User: The target is a DUF6894 domain-containing protein from Microvirga, and the binder is a nanobody.

Target sequence: MRYYFHLTNGHDAIRDEEGTEVSDTQAALTSAMEAIEELRASDPSYSEDWQGWRLEIVDSAGRLIQALPLVDSASH

Starting design: DVQLQESGGGLVQAGGSLRLSCAASGSSFSTLLGGWWRQAPGKEREFVARIFLKKFIKLADSVKGRFTISIDSAENTLALQMNRLKPEDTAVYYCFAIVDGRYWGQGTQVTVSS

Folding the sequences together gives this model.
Amino acid sequence: MRYYFHLTNGHDAIRDEEGTEVSDTQAALTSAMEAIEELRASDPSYSEDWQGWRLEIVDSAGRLIQALPLVDSASH
Amino acid sequence: DVQLQESGGGLVQAGGSLRLSCAASGSSFSTLLGGWWRQAPGKEREFVARIFLKKFIKLADSVKGRFTISIDSAENTLALQMNRLKPEDTAVYYCFAIVDGRYWGQGTQVTVSS
């Protein structure tokens, strides 16, 4: 199934026009969380670059599956 | 199952160039995050480059200005263009992809002679 991974900080939006083929909703969510973890591990400026941004997972029917913050707001 | 296969490795003189490619089995290369890690003999695996959502690129400091990562939509492959190669770039290069889990290629040897 095709899922779309949009980025937004509430003011700006970066839309995923192509989408990605993923097995199902749970796999889309798991894949997004793994990608965020890899980005965090590979980029020392990650928190500065993505503060306030979230990744929105949308299905092919346009339904919001879940929004994931790129930077954990609970951390200092 | 997604399987990743690297190609384009080999022996090259210092200052030369190589282009590595990574292809996914069965269908078009479609991934949230794709990238390259490398491992030299006796060393730990080292991050080289990644591309997020086909547009957000990060390169290790040691390769900035020399390496370029891209997704080739015509061939549906993840590519790593390596220019101005140095002997310290000698390693096995592994591609990875995050789509329906995390997948690694088997690796391709790059050897840069001085």
């Amino acid at each position: 199934m095709r899922y779309y991974f949009h980025l937004t900080n509430g003011h700006d939006a970066i839309r995923d026009e192509e989408g990605t083929e993923v097995s199902d909703t749970q796999a889309a969510l798991t894949s997004a969380m793994e990608a965020i973890e890899e980005l965090r591990a590979s980029d020392p400026s990650y928190s500065e670059d993505w503060q306030g941004w979230r990744l929105e997972i949308v299905d092919s029917a346009g339904r919001l599956i879940q929004a994931l913050p790129l930077v954990d707001s609970a951390s200092h | 199952d997604v399987q990743l296969q690297e190609s384009g490795g080999g022996l090259v003189q210092a200052g030369g160039s190589l282009r590595l490619s990574c292809a996914a089995s069965g269908s078009s290369f479609s991934t949230l995050l794709g990238g390259w890690w490398r491992q030299a003999p006796g060393k730990e695996r080292e991050f080289v480059a990644r591309i997020f959502l086909k547009k957000f690129i990060k390169l290790a400091d040691s390769v900035k200005g020399r390496f370029t990562i891209s997704i080739d939509s015509a061939e549906n492959t993840l590519a790593l263009q390596m220019n101005r190669l140095k002997p310290e770039d000698t390693a096995v290069y592994y591609c990875f992809a995050i789509v329906d889990g995390r997948y690694w290629g088997q690796g391709t040897q790059v050897t840069v002679s001085s």

How does the binder sit?

Expert: Every structure and binding outcome here is computed, not measured. Numbering is sequential along each chain, not by an antibody scheme.

The binder's Leu32 and Leu33 (CDR1) and Ile98 (CDR3) lie against a target helix bearing Ser31, Ala35 and Glu38. CDR2 covers the target's hydrophobic Phe5, Leu7, Leu39 and Trp50, and forms salt bridges to its Glu18 and Asp43. In CDR3, Asp100 hydrogen-bonds to target Ser23.

User: Does F52I with K54L make it stickier?

Expert: No, it is predicted to be far less sticky. In CDR2, Phe52 rests on target Leu39 and Lys54 pairs with target Glu18. The variant has no reliable pose, and either the missing ring or the missing charge could be responsible.

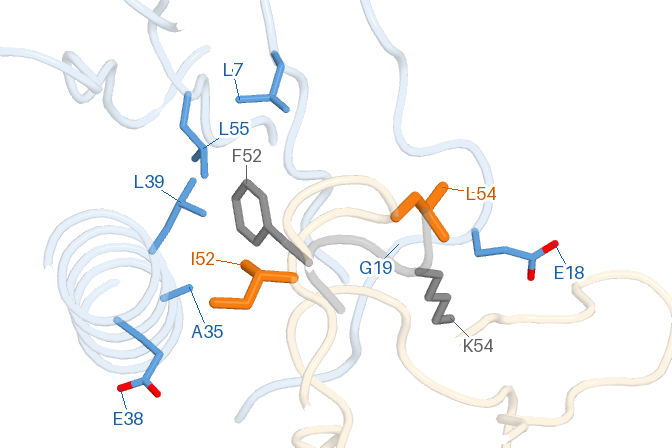
F52I and K54L near target Leu39 and Glu18, with old side chains gray, new ones orange and target residues blue. The close-ups each come from a single predicted structure, whose polar contacts are dashed; only those that persist from model to model count as bonds in the text.

User: Say whether L32T raises binding.

Expert: It doesn't; predicted binding is flat. Leu32 touches target Phe5, Ser31 and Ala32, whereas threonine hydrogen-bonds to Ser31 and meets Ala35. Gains may offset losses, which include binder Asp100's bonds to target Ser23.

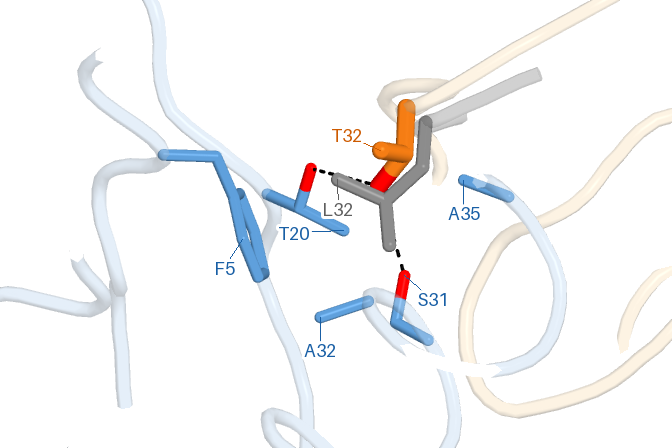
L32T beside target Phe5, Ser31 and Ala35.

User: How does F52Q with K55Y stack up against the working design?

Expert: Far behind it in the prediction, with no dependable pose. Lys55 only grazes target Ile14, so I suspect the polar replacement of Phe52 beside target Leu39, though neither substitution is isolated.

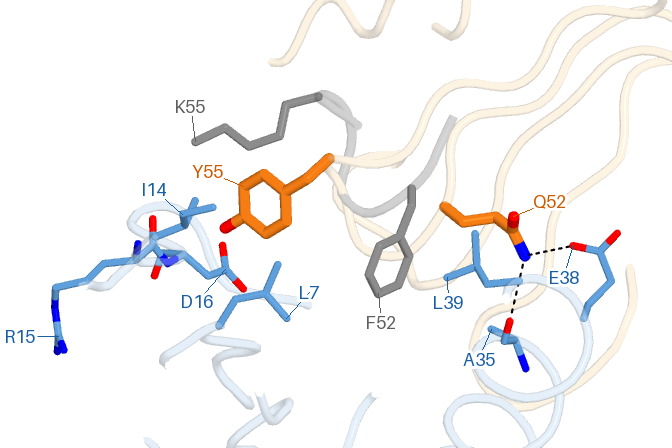
F52Q and K55Y near target Leu39 and Ile14.

User: Is binding preserved with L32R and K58Y?

Expert: No, modelled binding is reduced. Arg32 keeps target Phe5 and hydrogen-bonds to Ser31, but leaves Ala32. In CDR2, Tyr58 lies against target Ser42, Asp43 and Pro44 without lysine's salt bridge to Asp43. Either change could be costly.

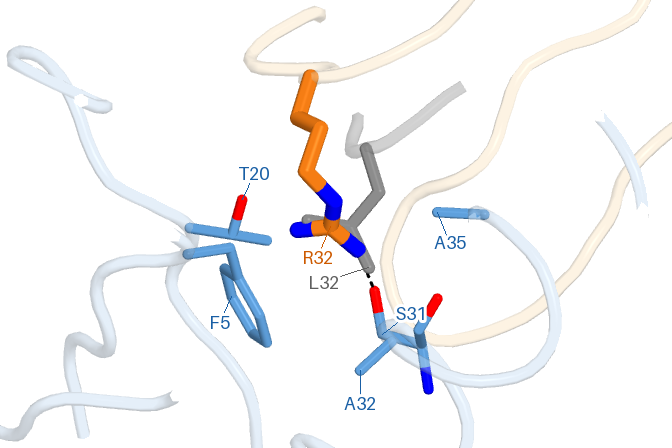
L32R beside target Phe5, Ser31 and Ala32.

User: After L33K and G101Q, does it bind more or less avidly?

Expert: Much less avidly, the prediction suggests, and no convincing pose emerges. Leu33 sits on target Ala35 and Glu38, while Gly101 skims Ser31 and Glu34. Burying a charge or crowding the CDR3 loop might explain it.

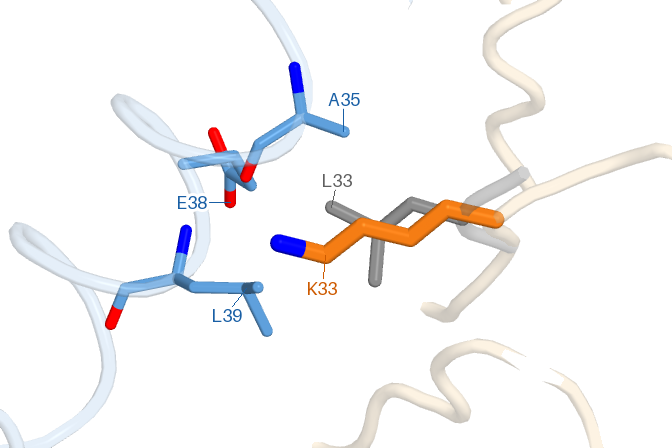
L33K, laid onto the earlier design's pose, near target Ala35, Glu38 and Leu39.

User: Explain briefly how D100E changes binding.

Expert: It leaves predicted binding about as is. Glutamate retains aspartate's hydrogen bonds to the side chain and backbone of target Ser23, and also reaches Ala27. The longer carboxylate apparently does the same job.

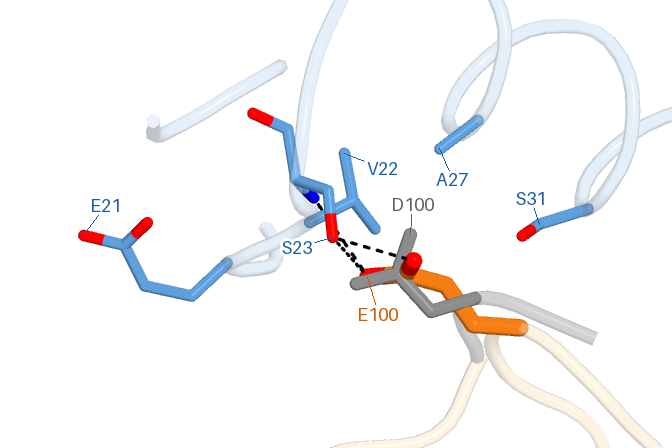
D100E beside target Val22, Ser23 and Ala27.

User: Does K54N with I98T make it stickier?

Expert: No, less sticky by prediction. Asn54 turns the salt bridge with target Glu18 into a hydrogen bond. Ile98 spans target Ser31, Glu34, Ala35 and Glu38, but the smaller threonine just brushes Ser31 and Ala35. Both plausibly contribute.

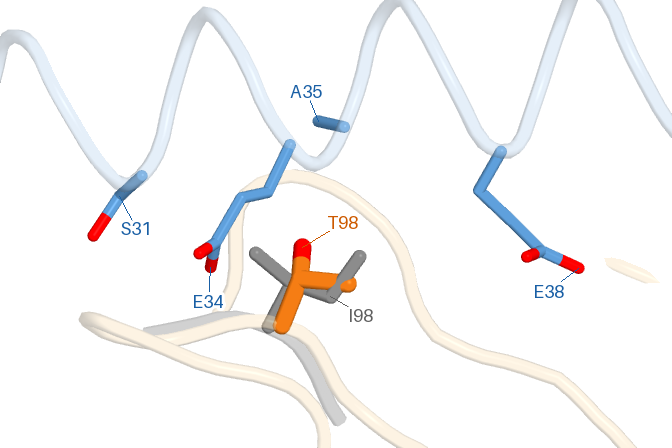
I98T against target Ser31, Glu34, Ala35 and Glu38.

User: Say whether L32Q raises binding.

Expert: It doesn't; computed binding is flat. Glutamine keeps target Phe5, swaps Ala32 for Ala35 and hydrogen-bonds to Ser31. With that serine as a partner, the position seems to tolerate neutral polar residues.

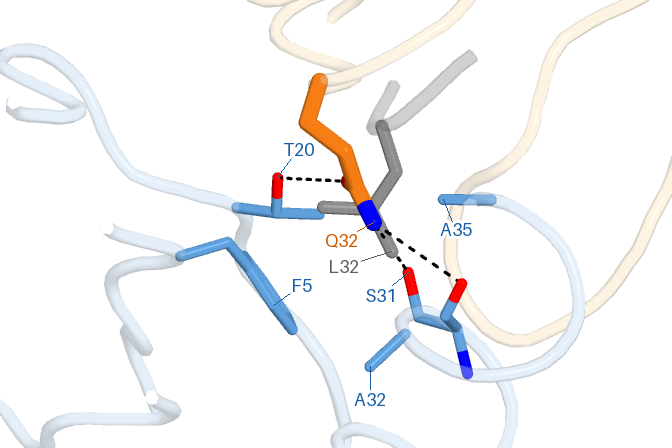
L32Q beside target Phe5, Ser31 and Ala35.

User: How does D100I stack up?

Expert: Behind the working design in predicted binding. Isoleucine still touches target Val22, but has no polar group to replace aspartate's hydrogen bonds to Ser23, which probably matters.

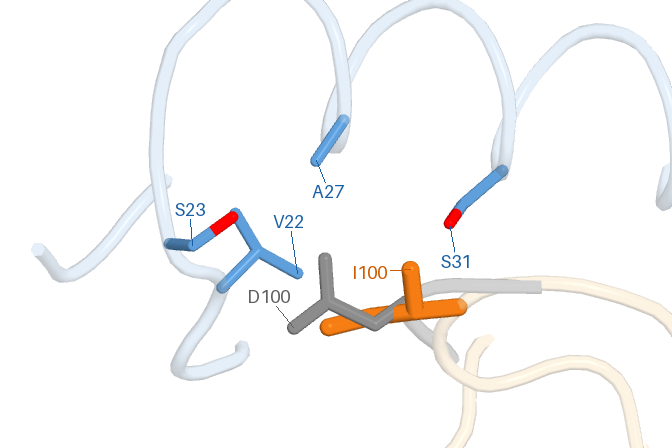
D100I near target Val22 and Ser23.

User: Is binding preserved with T31G?

Expert: Preserved and improved, as modelled, so this becomes the working design. Both residues merely graze target Thr20. Elsewhere, binder Phe52 gains target Trp50, and Gly101's backbone bonds to target Ser31. Glycine's flexibility in CDR1 may let the binder settle better.

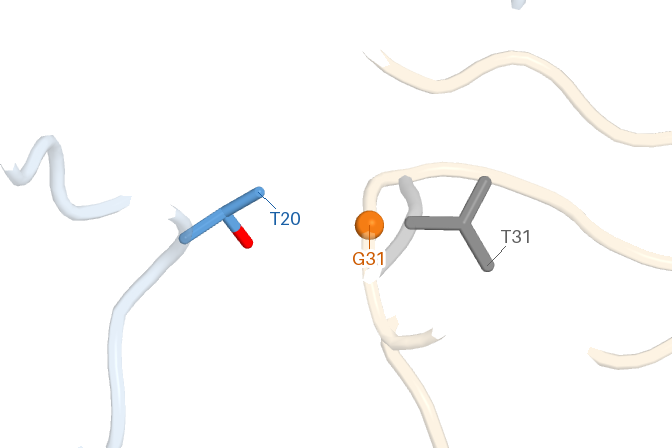
T31G near target Thr20.

User: After L53K and G101F, does it bind more or less avidly?

Expert: Less avidly, by the prediction. Lys53 gains a salt bridge to target Asp16 and a bond to Phe5's backbone, but gives up leucine's packing against Phe5 and Leu7. Phe101 loses glycine's backbone bond to target Ser31. The new polar contacts seem insufficient compensation.

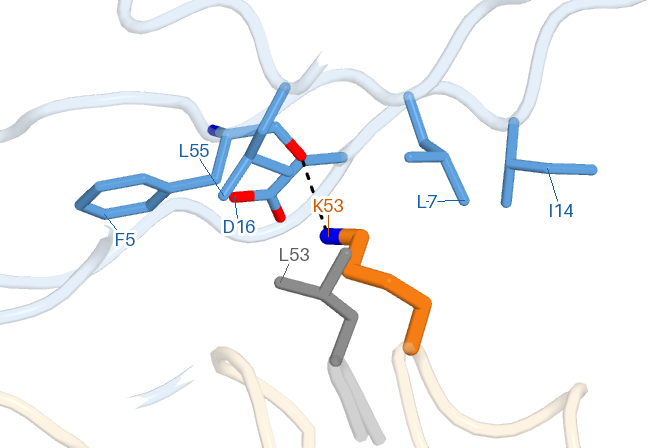
L53K near target Phe5, Leu7 and Asp16.

User: Explain briefly how V99A changes binding.

Expert: Modelled binding stays about as is, so the working design keeps valine. Val99 in CDR3 hardly meets target Ser31, while alanine bonds to it through the backbone. The larger side chain appears dispensable.

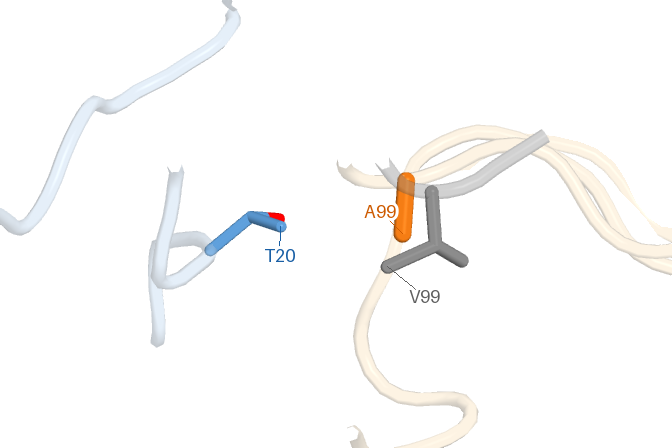
V99A shown with target Thr20.

User: Does D100V make it stickier?

Expert: No, it is expected to be far less sticky. Valine loses the hydrogen bonds to target Ser23 and Ser31 and scarcely reaches Val22. It seems to supply neither polarity nor useful packing.

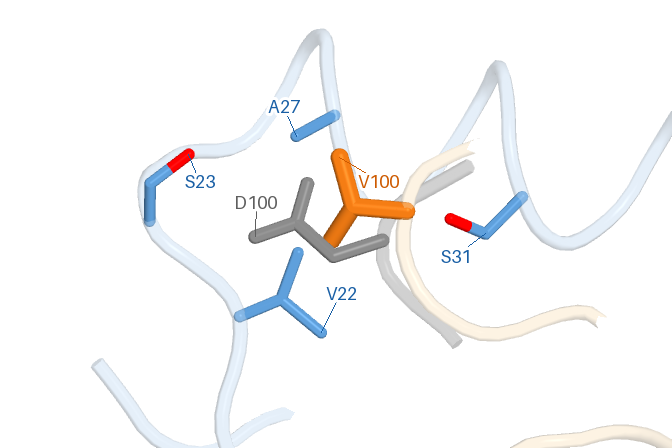
D100V near target Val22, Ser23 and Ser31.

User: Say whether R50Y with V99A raises binding.

Expert: It does in the prediction, and both are carried forward. In CDR2, Arg50 touches target Leu39 and forms a salt bridge with Asp43. Tyrosine lies against both and hydrogen-bonds to Asp43, suiting this mixed hydrophobic and acidic spot. Ala99 again bonds to target Ser31, but makes little difference alone, so tyrosine probably drives the gain.

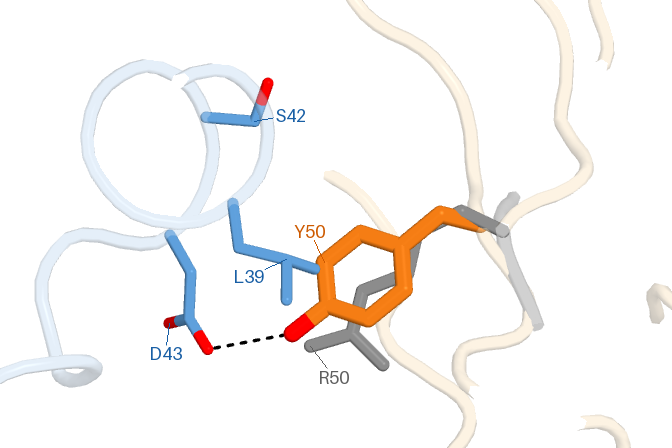
R50Y beside target Leu39, Ser42 and Asp43.

User: How does L33Y stack up?

Expert: Behind the working design, as computed. Leu33 now touches target Ala35, Glu38 and Leu39. Tyrosine loses Ala35, and binder Trp37 loses its hydrogen bond to Glu38. The ring may fit poorly against the helix.

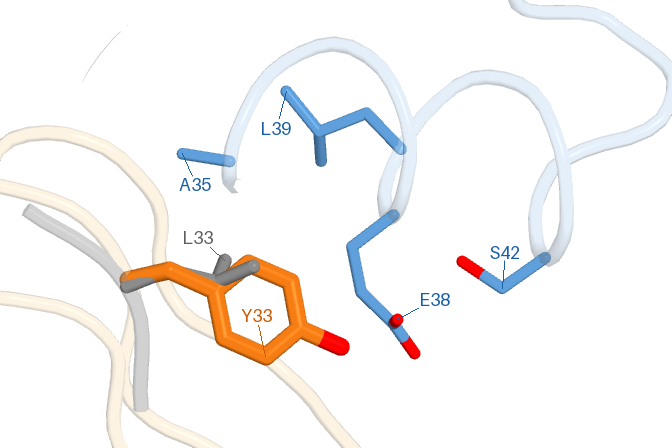
L33Y against target Ala35, Glu38 and Leu39.

User: Is binding preserved with D100L?

Expert: No, predicted binding is greatly reduced. Leucine contacts target Val22 and Ala27 and makes a backbone bond to Ser31, but loses Ser23. As with isoleucine and valine, a hydrophobic side chain seems a poor substitute for the carboxylate.

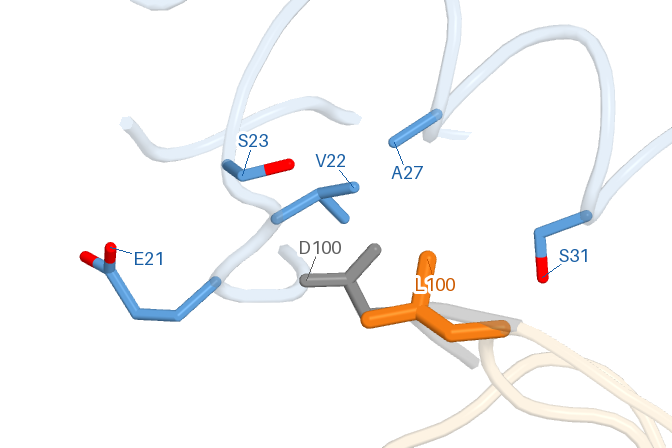
D100L near target Val22, Ser23 and Ala27.

User: After R102K, does it bind more or less avidly?

Expert: More avidly, the prediction suggests, and lysine joins the working design. Yet Arg102's salt bridge from CDR3 to target Glu38 disappears, leaving only glancing contact. Binder Phe47 gains target Asp43 and Lys55 bonds to target Arg15's backbone, but other contacts go, so the cause is unclear.

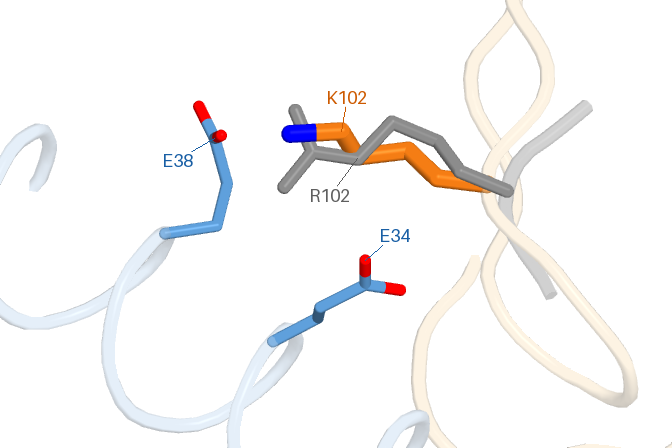
R102K near target Glu34 and Glu38.

User: Explain briefly how L33F changes binding.

Expert: It sharply erodes predicted binding. Phenylalanine keeps leucine's partners, target Ala35, Glu38 and Leu39, while binder Leu32 loses target Ala32. That hardly explains so large a drop, though tyrosine's result also suggests that rings fit badly here.

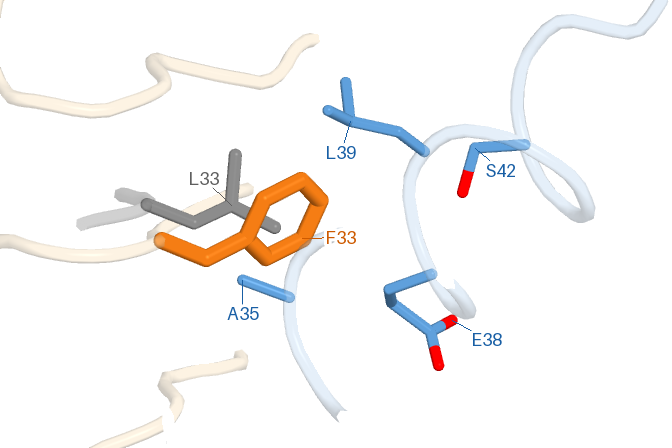
L33F against target Ala35, Glu38 and Leu39.

User: Does F29I with S30N make it stickier?

Expert: Yes, stickier as modelled, and both are kept. Position 29 has no lasting target contact either way, and Asn30 loses serine's faint touch on target Glu18 and Thr20. Contacts don't explain the gain, which might come from CDR1's shape.

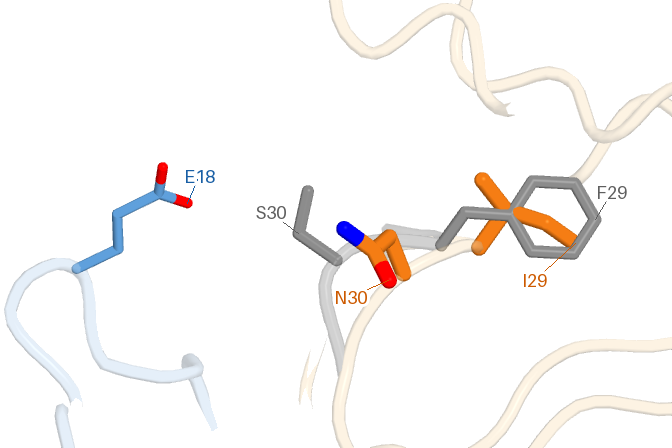
F29I and S30N shown with target Glu18.

User: Which design is best overall?

Expert: That last variant, carrying F29I, S30N, T31G, R50Y, V99A and R102K. It is predicted to bind far better than the start, with a confidently modelled interface.

Final design: DVQLQESGGGLVQAGGSLRLSCAASGSSINGLLGGWWRQAPGKEREFVAYIFLKKFIKLADSVKGRFTISIDSAENTLALQMNRLKPEDTAVYYCFAIADGKYWGQGTQVTVSS

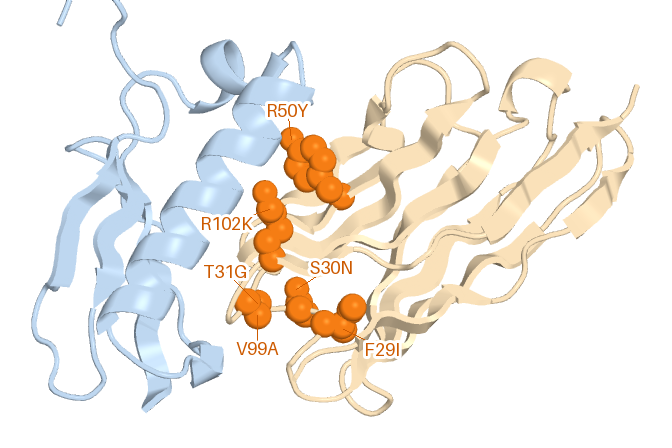
The final complex, with the target pale blue, the binder pale orange and side chains that differ from the start as orange spheres.

User: What does this target want from a binder?

Expert: The predictions favor aliphatic side chains on the target's helix: Leu33 against Ala35, Glu38 and Leu39, and probably Ile98 against Ser31, Glu34 and Ala35. Binder position 100 prefers aspartate or glutamate facing target Ser23, and position 50 suits tyrosine across target Leu39 and Asp43.

The binder's Phe52, Leu53 and Phe56 cover the target's hydrophobic patch, including Leu7 and Trp50. Its Lys54 pairs with target Asp16 in the final design, and Lys58 with Asp43 and Asp49. Support for these is less direct, since they are replaced only in combination or not at all.

Glycine is favored at binder position 31 and lysine at 102, while 32 accepts leucine, threonine or glutamine. The predictions argue against aromatics at 33 and hydrophobic residues at 100 and, more tentatively, against replacing Phe52 or enlarging Gly101.